A binder for this site on an NTF2 domain-containing protein had to cover aromatic and aliphatic side chains spread across strands, loops and helices, while accommodating the acidic residues beside them.

Target sequence: MSTVQFKESILTEVINEPTIQQYFKSLNAGDYDKTASLFAENGVMNPPFESGITGRNAILSYLNKEAVDIKAYPETEAQSKVLEANQSQILVMGRVETPWFAINASWQFVLNENLQISDVKIKLLASMQELFSLKP

Starting minibinder, 69 residues: QHAFRFAMKVIRKLIEQAYRALPEVENEEGNEESDELKEYIKKTLRNLKEILEEILKEYKEEEEEKEKQ

This is the structural model for those sequences.
């Protein structure tokens, strides 16, 4: 009987790029060592409302301090362009959940030629201006 | 526990933005559309303040439990 191993995950159906699949999978599992390892050695994570955080060790430290119990659920992926030097830029839209509320978010990833994250910019779509402009 | 800072920062930013929007709406003299927007903003502020209060309560309870240990 072919059971339904059916769903390898909803993540695989939304995200085509394996590095980005692993980012969300490891983050949601609390495996922040894995999450940080997906970045280039001098990669930059730009969390909402914060300065950019450069380097795997600094990113790991930030995730352990700030991201515990936060889940990120991608909903769409669009590759916006291929940059010079065989880098690619990928925009993900989705939701972030905390124990108290959920909010729409975007992640703009830049992957280098080795498919490591050289930059990610994370924005929350939660300003009052956006709430008045966007329907829930 | 570890998400307290992130969650509080987000909610405070939303409350701040709602407070900035309220005077602009209150300066318009009454019509039904302006009154409905005022009530929506005030309702949103109450909801956001309740969420922040819950976050703060859980944070304080967690700090008190640590002191007993």
């Amino acid at each position: 009987m072919s059971t339904v191993q059916f769903k390898e995950s909803i993540l695989t159906e939304v995200i085509n790029e394996p590095t980005i699949q692993q980012y969300f999978k490891s983050l949601n599992a609390g495996d922040y060592d894995k999450t940080a390892s997906l970045f280039a050695e001098n990669g930059v994570m730009n969390p909402p409302f914060e300065s950019g955080i450069t380097g795997r060790n600094a990113i790991l430290s930030y995730l352990n301090k700030e991201a515990v119990d936060i889940k990120a659920y991608p909903e769409t992926e669009a590759q916006s362009k291929v940059l010079e030097a065989n880098q690619s830029q990928i925009l993900v839209m989705g939701r972030v959940e905390t124990p108290w509320f959920a909010i729409n978010a975007s992640w703009q990833f830049v992957l280098n030629e080795n498919l490591q994250i050289s930059d990610v910019k994370i924005k929350l779509l939660a300003s009052m201006q956006e709430l008045f402009s966007l329907k829930p | 526990q570890h998400a307290f800072r992130f969650a509080m920062k987000v909610i405070r930013k939303l409350i701040e933005q709602a407070y900035r929007a309220l005077p602009e709406v209150e300066n318009e003299e009454g019509n039904e559309e302006s009154d409905e927007l005022k009530e929506y903003i005030k309702k949103t502020l109450r909801n956001l303040k309740e969420i922040l209060e819950e976050i703060l309560k859980e944070y304080k309870e967690e700090e008190e439990e640590k002191e007993k240990q």

All structures and binding effects here were computed, and none was tested experimentally. Each trial modified the best design so far, the baseline. Mutated residues are the binder's, and their contact partners are the target's.

Trial 1 made Ala3→Ile/Phe4→Leu/Val10→Leu. Ala3, in the N-terminal loop, lay against Ile70, while in helix 1 Phe4 met Trp100 and Val10 met Phe101 and Leu124. Given these mutations, predicted binding dropped sharply. No reliable bound arrangement emerged, suggesting that hydrophobicity could not substitute for shape.

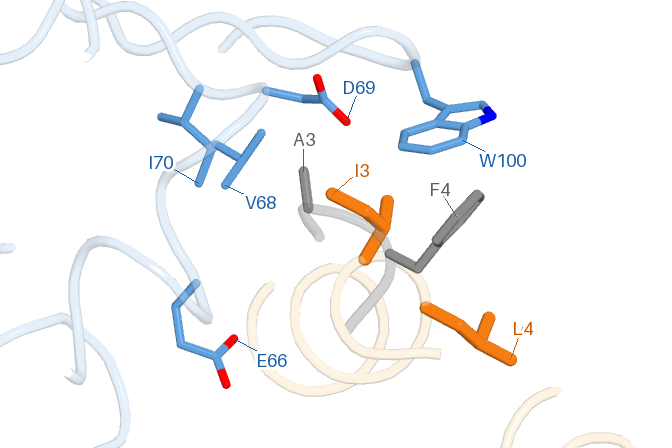
Ala3→Ile/Phe4→Leu near target Ile70 and Trp100, with old side chains gray, new ones orange and target residues blue. Here and below, any dashes link polar atoms that lie close in one sampled model; the text follows the consensus of the predictions, so the two can differ.

Trial 2 tried Phe6→Ile/Lys9→Leu in helix 1. Phe6 contacted Ile70 and Thr98, and Lys9 rested on Phe49 while pairing with target Glu50. Carrying both, the binder was severely impaired in modeled binding relative to the baseline. Its placement became uncertain, plausibly through loss of the ring, the salt bridge or both.

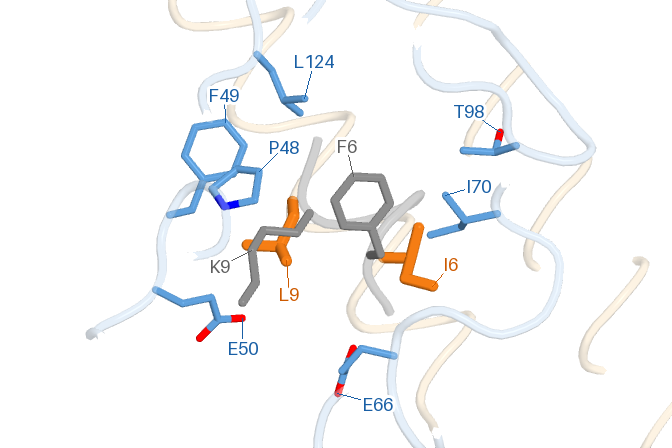
Phe6→Ile/Lys9→Leu overlaid on the earlier pose, near target Phe49, Glu50 and Ile70.

Trial 3, Arg5→Gly/Leu14→Lys, replaced helix 1 residues that formed a salt bridge with Glu66 and grazed Ala126, respectively. From what the model said, the pair likely diminished binding greatly. There was no dependable complex to inspect, but glycine may have loosened the helix, and lysine may have suited its nonpolar surroundings poorly.

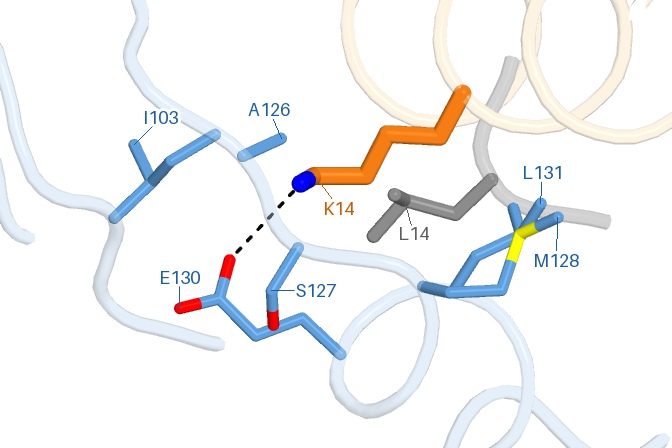
Leu14→Lys near target Ile103, Ala126 and Leu131.

Trial 4 combined Val10→Leu/Gln17→Asn. Val10 sat against Phe101 and Leu124, and Gln17, further along helix 1, skimmed Ala126. Per the model, this probably lowered affinity substantially. The binder found no convincing position. Leu10 had now appeared in two losses, hinting at limited room without proving it.

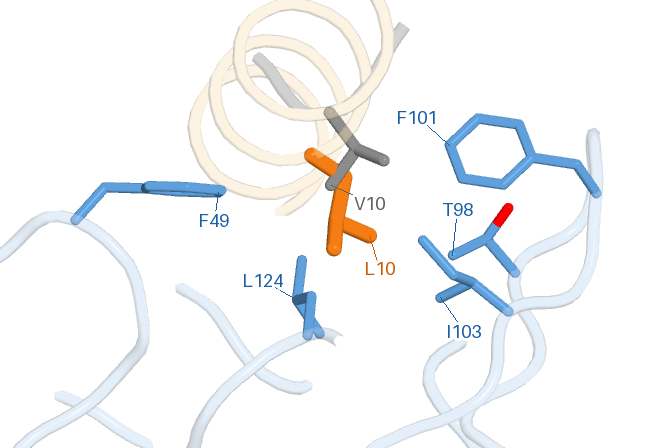
Val10→Leu among target Phe49, Phe101 and Leu124.

Trial 5 made Gln1→Glu/Leu37→Ser. Gln1 brushed Asp69, and Leu37 in helix 2 had no consistent partner. With these changes, computed binding fell steeply, leaving no trustworthy complex. The old contacts did not explain this, though charge repulsion or a destabilized binder fold was possible.

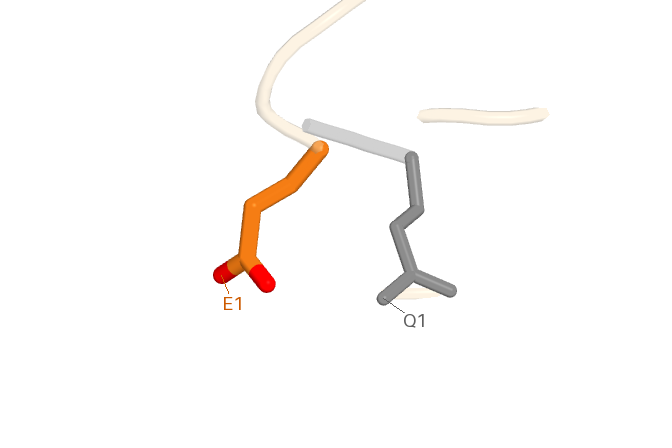
Gln1→Glu, with no target residue close enough to draw.

Trial 6 introduced Phe4→Trp/Arg5→Val/Ala18→Lys at helix 1 positions contacting Trp100, Glu66 and Met128, respectively. Carrying these, the binder was predicted to bind far more weakly than the baseline. It could not be placed reliably, perhaps owing to added bulk or the missing salt bridge.

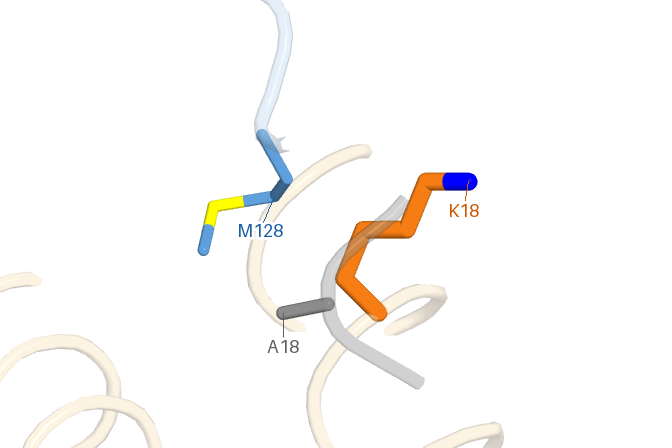
Ala18→Lys overlaid on the earlier pose, beside target Met128.

Trial 7 made Tyr40→Arg/Thr44→Val in helix 2, where Tyr40 leaned on Phe132 and Thr44 just reached Met128. By the model's account, the pair likely enhanced binding, and it became the baseline. Arg40 kept the Phe132 contact, Val44 nestled against Leu131 and Phe132, and binder Ile51 gained Pro136. Exchanging threonine's hydroxyl for a methyl plausibly suited this greasy patch, though neither mutation was tested alone.

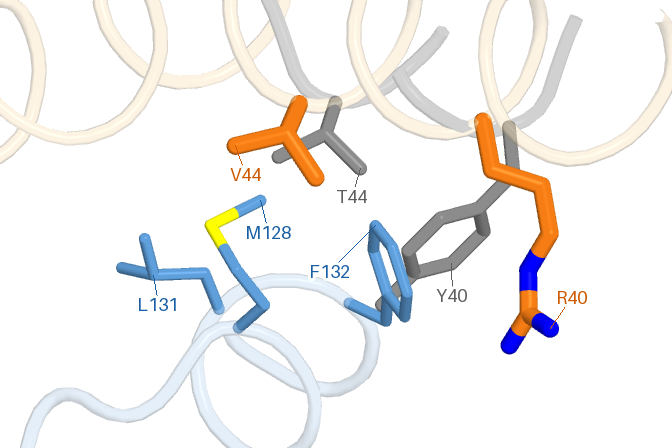
Tyr40→Arg/Thr44→Val near target Met128, Leu131 and Phe132.

Trial 8 tried Ala3→Ser/Ile11→Met/Asn47→Lys. Ala3 touched Ile70 and shared a backbone hydrogen bond with Val68, Ile11 in helix 1 met Phe101, and Asn47 in helix 2 lacked a stable partner. Per the model, affinity probably did not change, so the baseline stayed. Ile70 and Phe101 remained covered, Lys47 reached Pro136 and binder Leu48 met Leu134, gains perhaps offset by losing the Val68 bond.

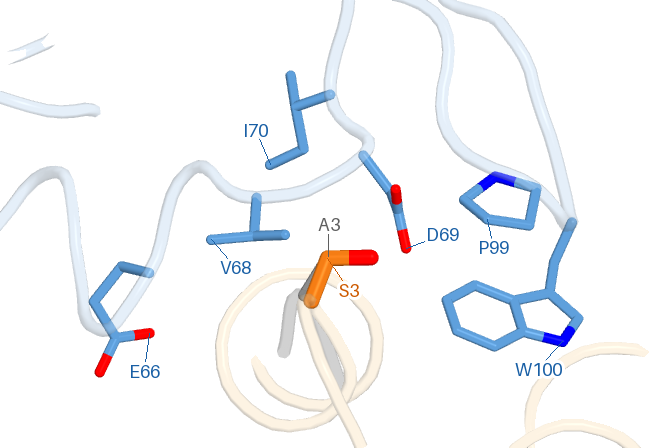
Ala3→Ser near target Val68 and Ile70.

Trial 9 made Phe6→Val/Arg40→Trp. Phe6 lay against Pro48, Ile70 and Thr98, and Arg40 against Phe132. Given this pair, predicted binding dropped heavily, with no credible docking arrangement. Valine may have been too short to replace the ring, although tryptophan's bulk could also have mattered.

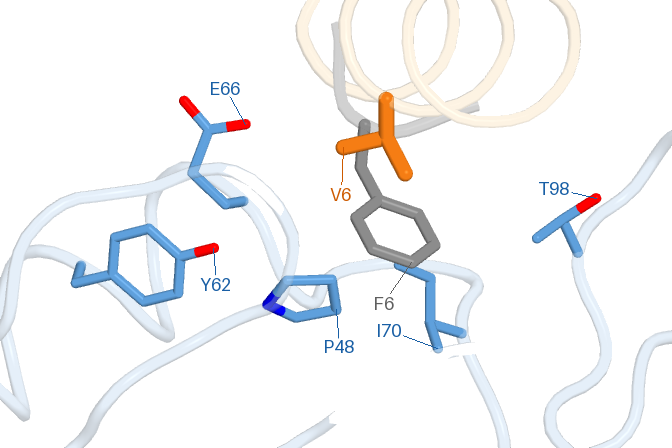
Phe6→Val near target Pro48, Ile70 and Thr98.

Trial 10 combined His2→Arg/Ala3→Ser/Gln17→Ile. Loop residue His2 touched Val68, Ala3 engaged Val68 and Ile70, and Gln17 grazed Ala126 and Leu131. Carrying these, the binder improved in modeled binding and became the baseline. Arg2 formed a salt bridge with Asp69, and Ser3 kept alanine's contacts while adding a hydrogen bond to the Val68 backbone. Ile17 remained peripheral. The polar pairings were a plausible cause, though Ser3 had brought no net gain with different companions.

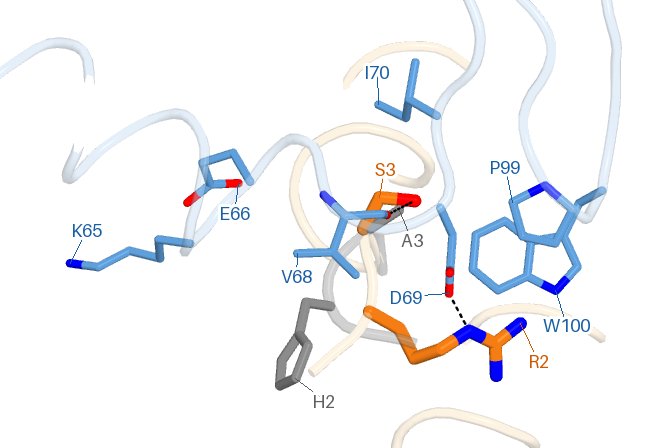
His2→Arg/Ala3→Ser near target Val68, Asp69 and Ile70.

Trial 11 introduced Gln1→Tyr/Leu14→Phe/Glu58→Ile. Gln1 skimmed Asn64 and Val68, Leu14 now sat against Ile103 and Leu131, and Glu58 in helix 2 lay along Trp100 and hydrogen-bonded to it. From what the model said, this set likely diminished binding severely. The complex became ill-defined, possibly from crowding at position 14 or the lost hydrogen bond.

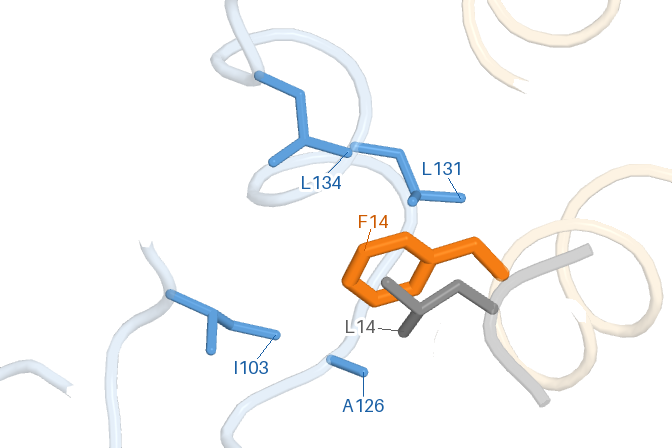
Leu14→Phe near target Ile103 and Leu131.

Trial 12 made Asn47→Lys/Glu50→Ser/Glu54→Arg in helix 2. Asn47 hydrogen-bonded to the Leu134 backbone and touched Pro136, the binder's own Glu50 had no lasting contact, and Glu54 brushed Trp100. Per the model, these probably did not alter affinity, and they were not kept. Lys47 preserved both interactions, Arg54 settled on Trp100 and binder Leu48 met Leu134, apparently adding little.

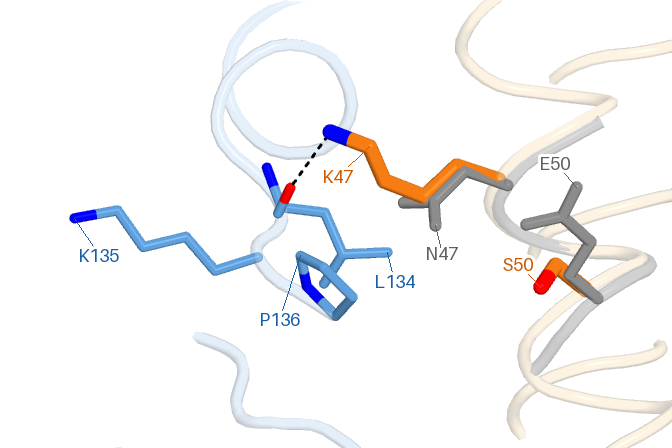
Asn47→Lys/Glu50→Ser near target Leu134 and Pro136.

Trial 13 tried Lys9→Arg/Asn31→Ser/Glu58→Asp. Lys9 paired with target Glu50, loop residue Asn31 had no regular partner, and Glu58 engaged Trp100. Given these mutations, predicted binding stayed level, and the baseline held. Arg9 bridged both Glu50 and Glu66, while the shorter Asp58 kept its hydrogen bond but lost its packing, so the effects may have canceled.

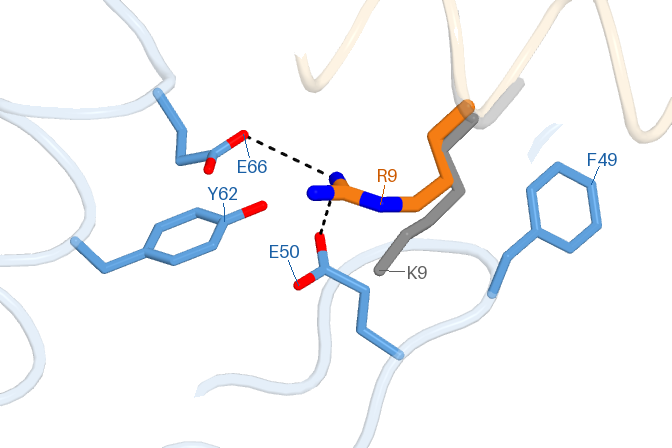
Lys9→Arg near target Glu50 and Glu66.

Trial 14 paired Ala21→Ser/Glu58→Asp, where Ala21 in helix 1 touched Met128 and Glu58 held Trp100. Carrying both, the binder was essentially unchanged in computed binding, and neither was retained. Ser21 only grazed Met128, and Asp58 again kept just the hydrogen bond. That packing therefore seemed dispensable, weakening the case for cancellation in the previous trial.

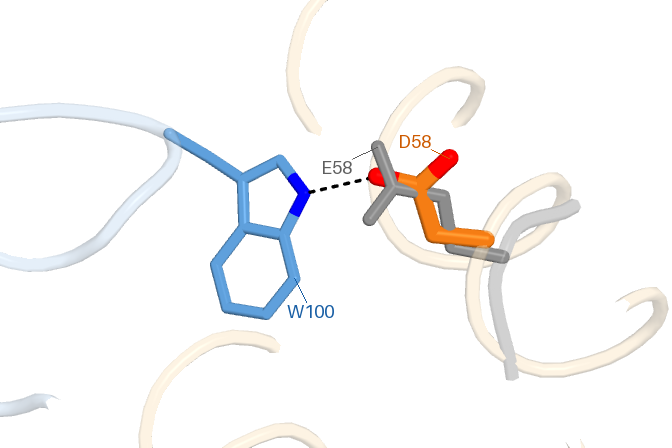
Glu58→Asp beside target Trp100.

Trial 15 combined Gln1→Ser/Lys9→Arg/Glu54→Arg. Gln1 lightly touched Asn64 and Val68, Lys9 paired with target Glu50, and Glu54 skimmed Trp100. According to the model, these likely enhanced binding, and all entered the baseline. Arg9 again bridged Glu50 and Glu66, while Ser1 and Arg54 made only glancing contacts, and binder Arg5 lost its packing against Glu66 but kept the salt bridge. Added positive charge may have suited the acidic site, although Arg9 and Arg54 had each appeared in neutral trials, so the credit belonged to the combination.

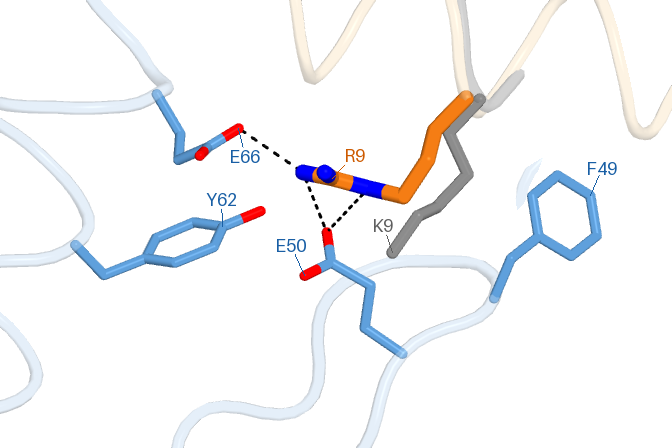
Lys9→Arg among target Phe49, Glu50, Tyr62 and Glu66.

Trial 16 made Phe4→Tyr/Glu58→Asp at two positions contacting Trp100. Per the model, this probably left affinity unaltered, and the baseline stood. Tyr4 stayed against Trp100, Asp58 retained only the hydrogen bond, and binder Leu14 lost Ile103. Preserving the ring and the carboxylate apparently sufficed.

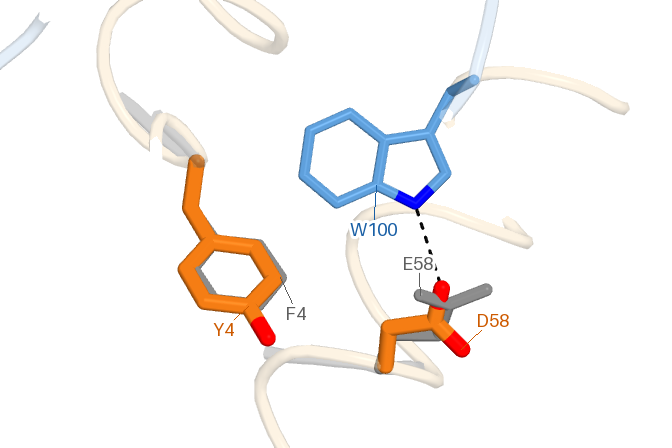
Phe4→Tyr/Glu58→Asp around target Trp100.

Trial 17 tried Phe4→Tyr/Ala21→Ser/Asn47→Lys, replacing residues that met Trp100, Met128 and the Leu134 backbone, respectively. With these, expected binding stayed about level, so none was carried forward. Tyr4 and Ser21 kept their partners, and Lys47 traded the hydrogen bond for contact with Pro136, seemingly an even exchange.

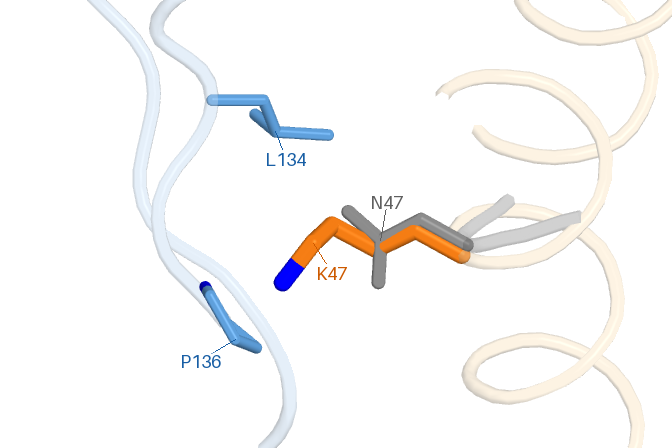
Asn47→Lys near target Leu134 and Pro136.

Trial 18 introduced Phe6→Val/Ala7→Leu/Ala21→Gly in helix 1. Phe6 contacted Pro48 and Ile70 and made a backbone hydrogen bond to Glu66, while Ala7 touched Trp100 and Ala21 touched Met128. Carrying these, the binder was greatly impaired in predicted binding, and the baseline remained. No reliable complex emerged. A cavity at position 6, crowding at 7 or a more flexible helix could each have contributed.

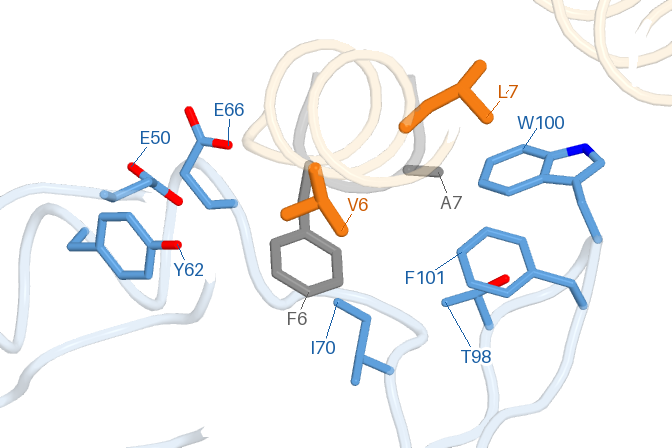
Phe6→Val/Ala7→Leu overlaid on the earlier pose, near target Ile70, Trp100 and Phe101.

The best design overall accumulated the mutations of trials 7, 10 and 15. It was predicted to bind far better than the start, with a confidently modeled interface.

Final sequence: SRSFRFAMRVIRKLIEIAYRALPEVENEEGNEESDELKERIKKVLRNLKEILERILKEYKEEEEEKEKQ

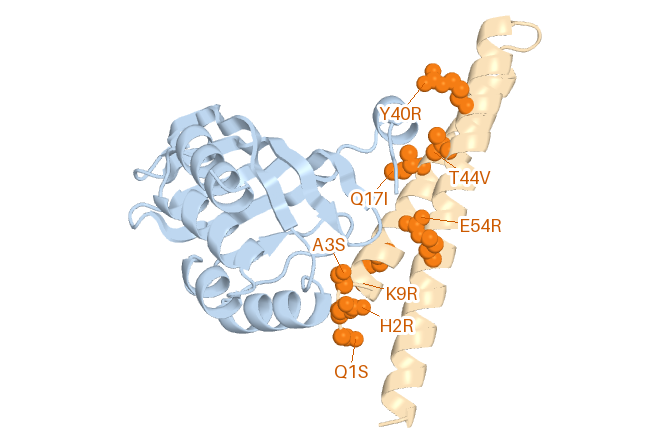
The final complex, with the target pale blue, the binder pale orange and side chains differing from the start as orange spheres.

The predictions favored a closely fitted hydrophobic face on helix 1: Phe6 against target Pro48 and Ile70, Phe or Tyr at position 4 and a small Ala7 against Trp100, Val10 and Ile11 on Phe101, and Leu14 near Ile103 and Leu131. On helix 2, they favored nonpolar coverage of target Leu131 and Phe132 by Val44, flanked by binder Leu37, Arg40 and Ile41, plus a carboxylate at position 58 to hydrogen-bond with Trp100.

Around that core, they favored arginines at binder positions 2, 5 and 9 facing target Asp69, Glu66 and Glu50, with Ser3 bonding to the Val68 backbone. The changes to avoid, all inferred from combined mutations, were removing the Phe6 ring, enlarging Ala7 or Val10, putting charge or a ring at position 14, making Leu37 polar, and giving up the salt bridges at positions 5 and 9.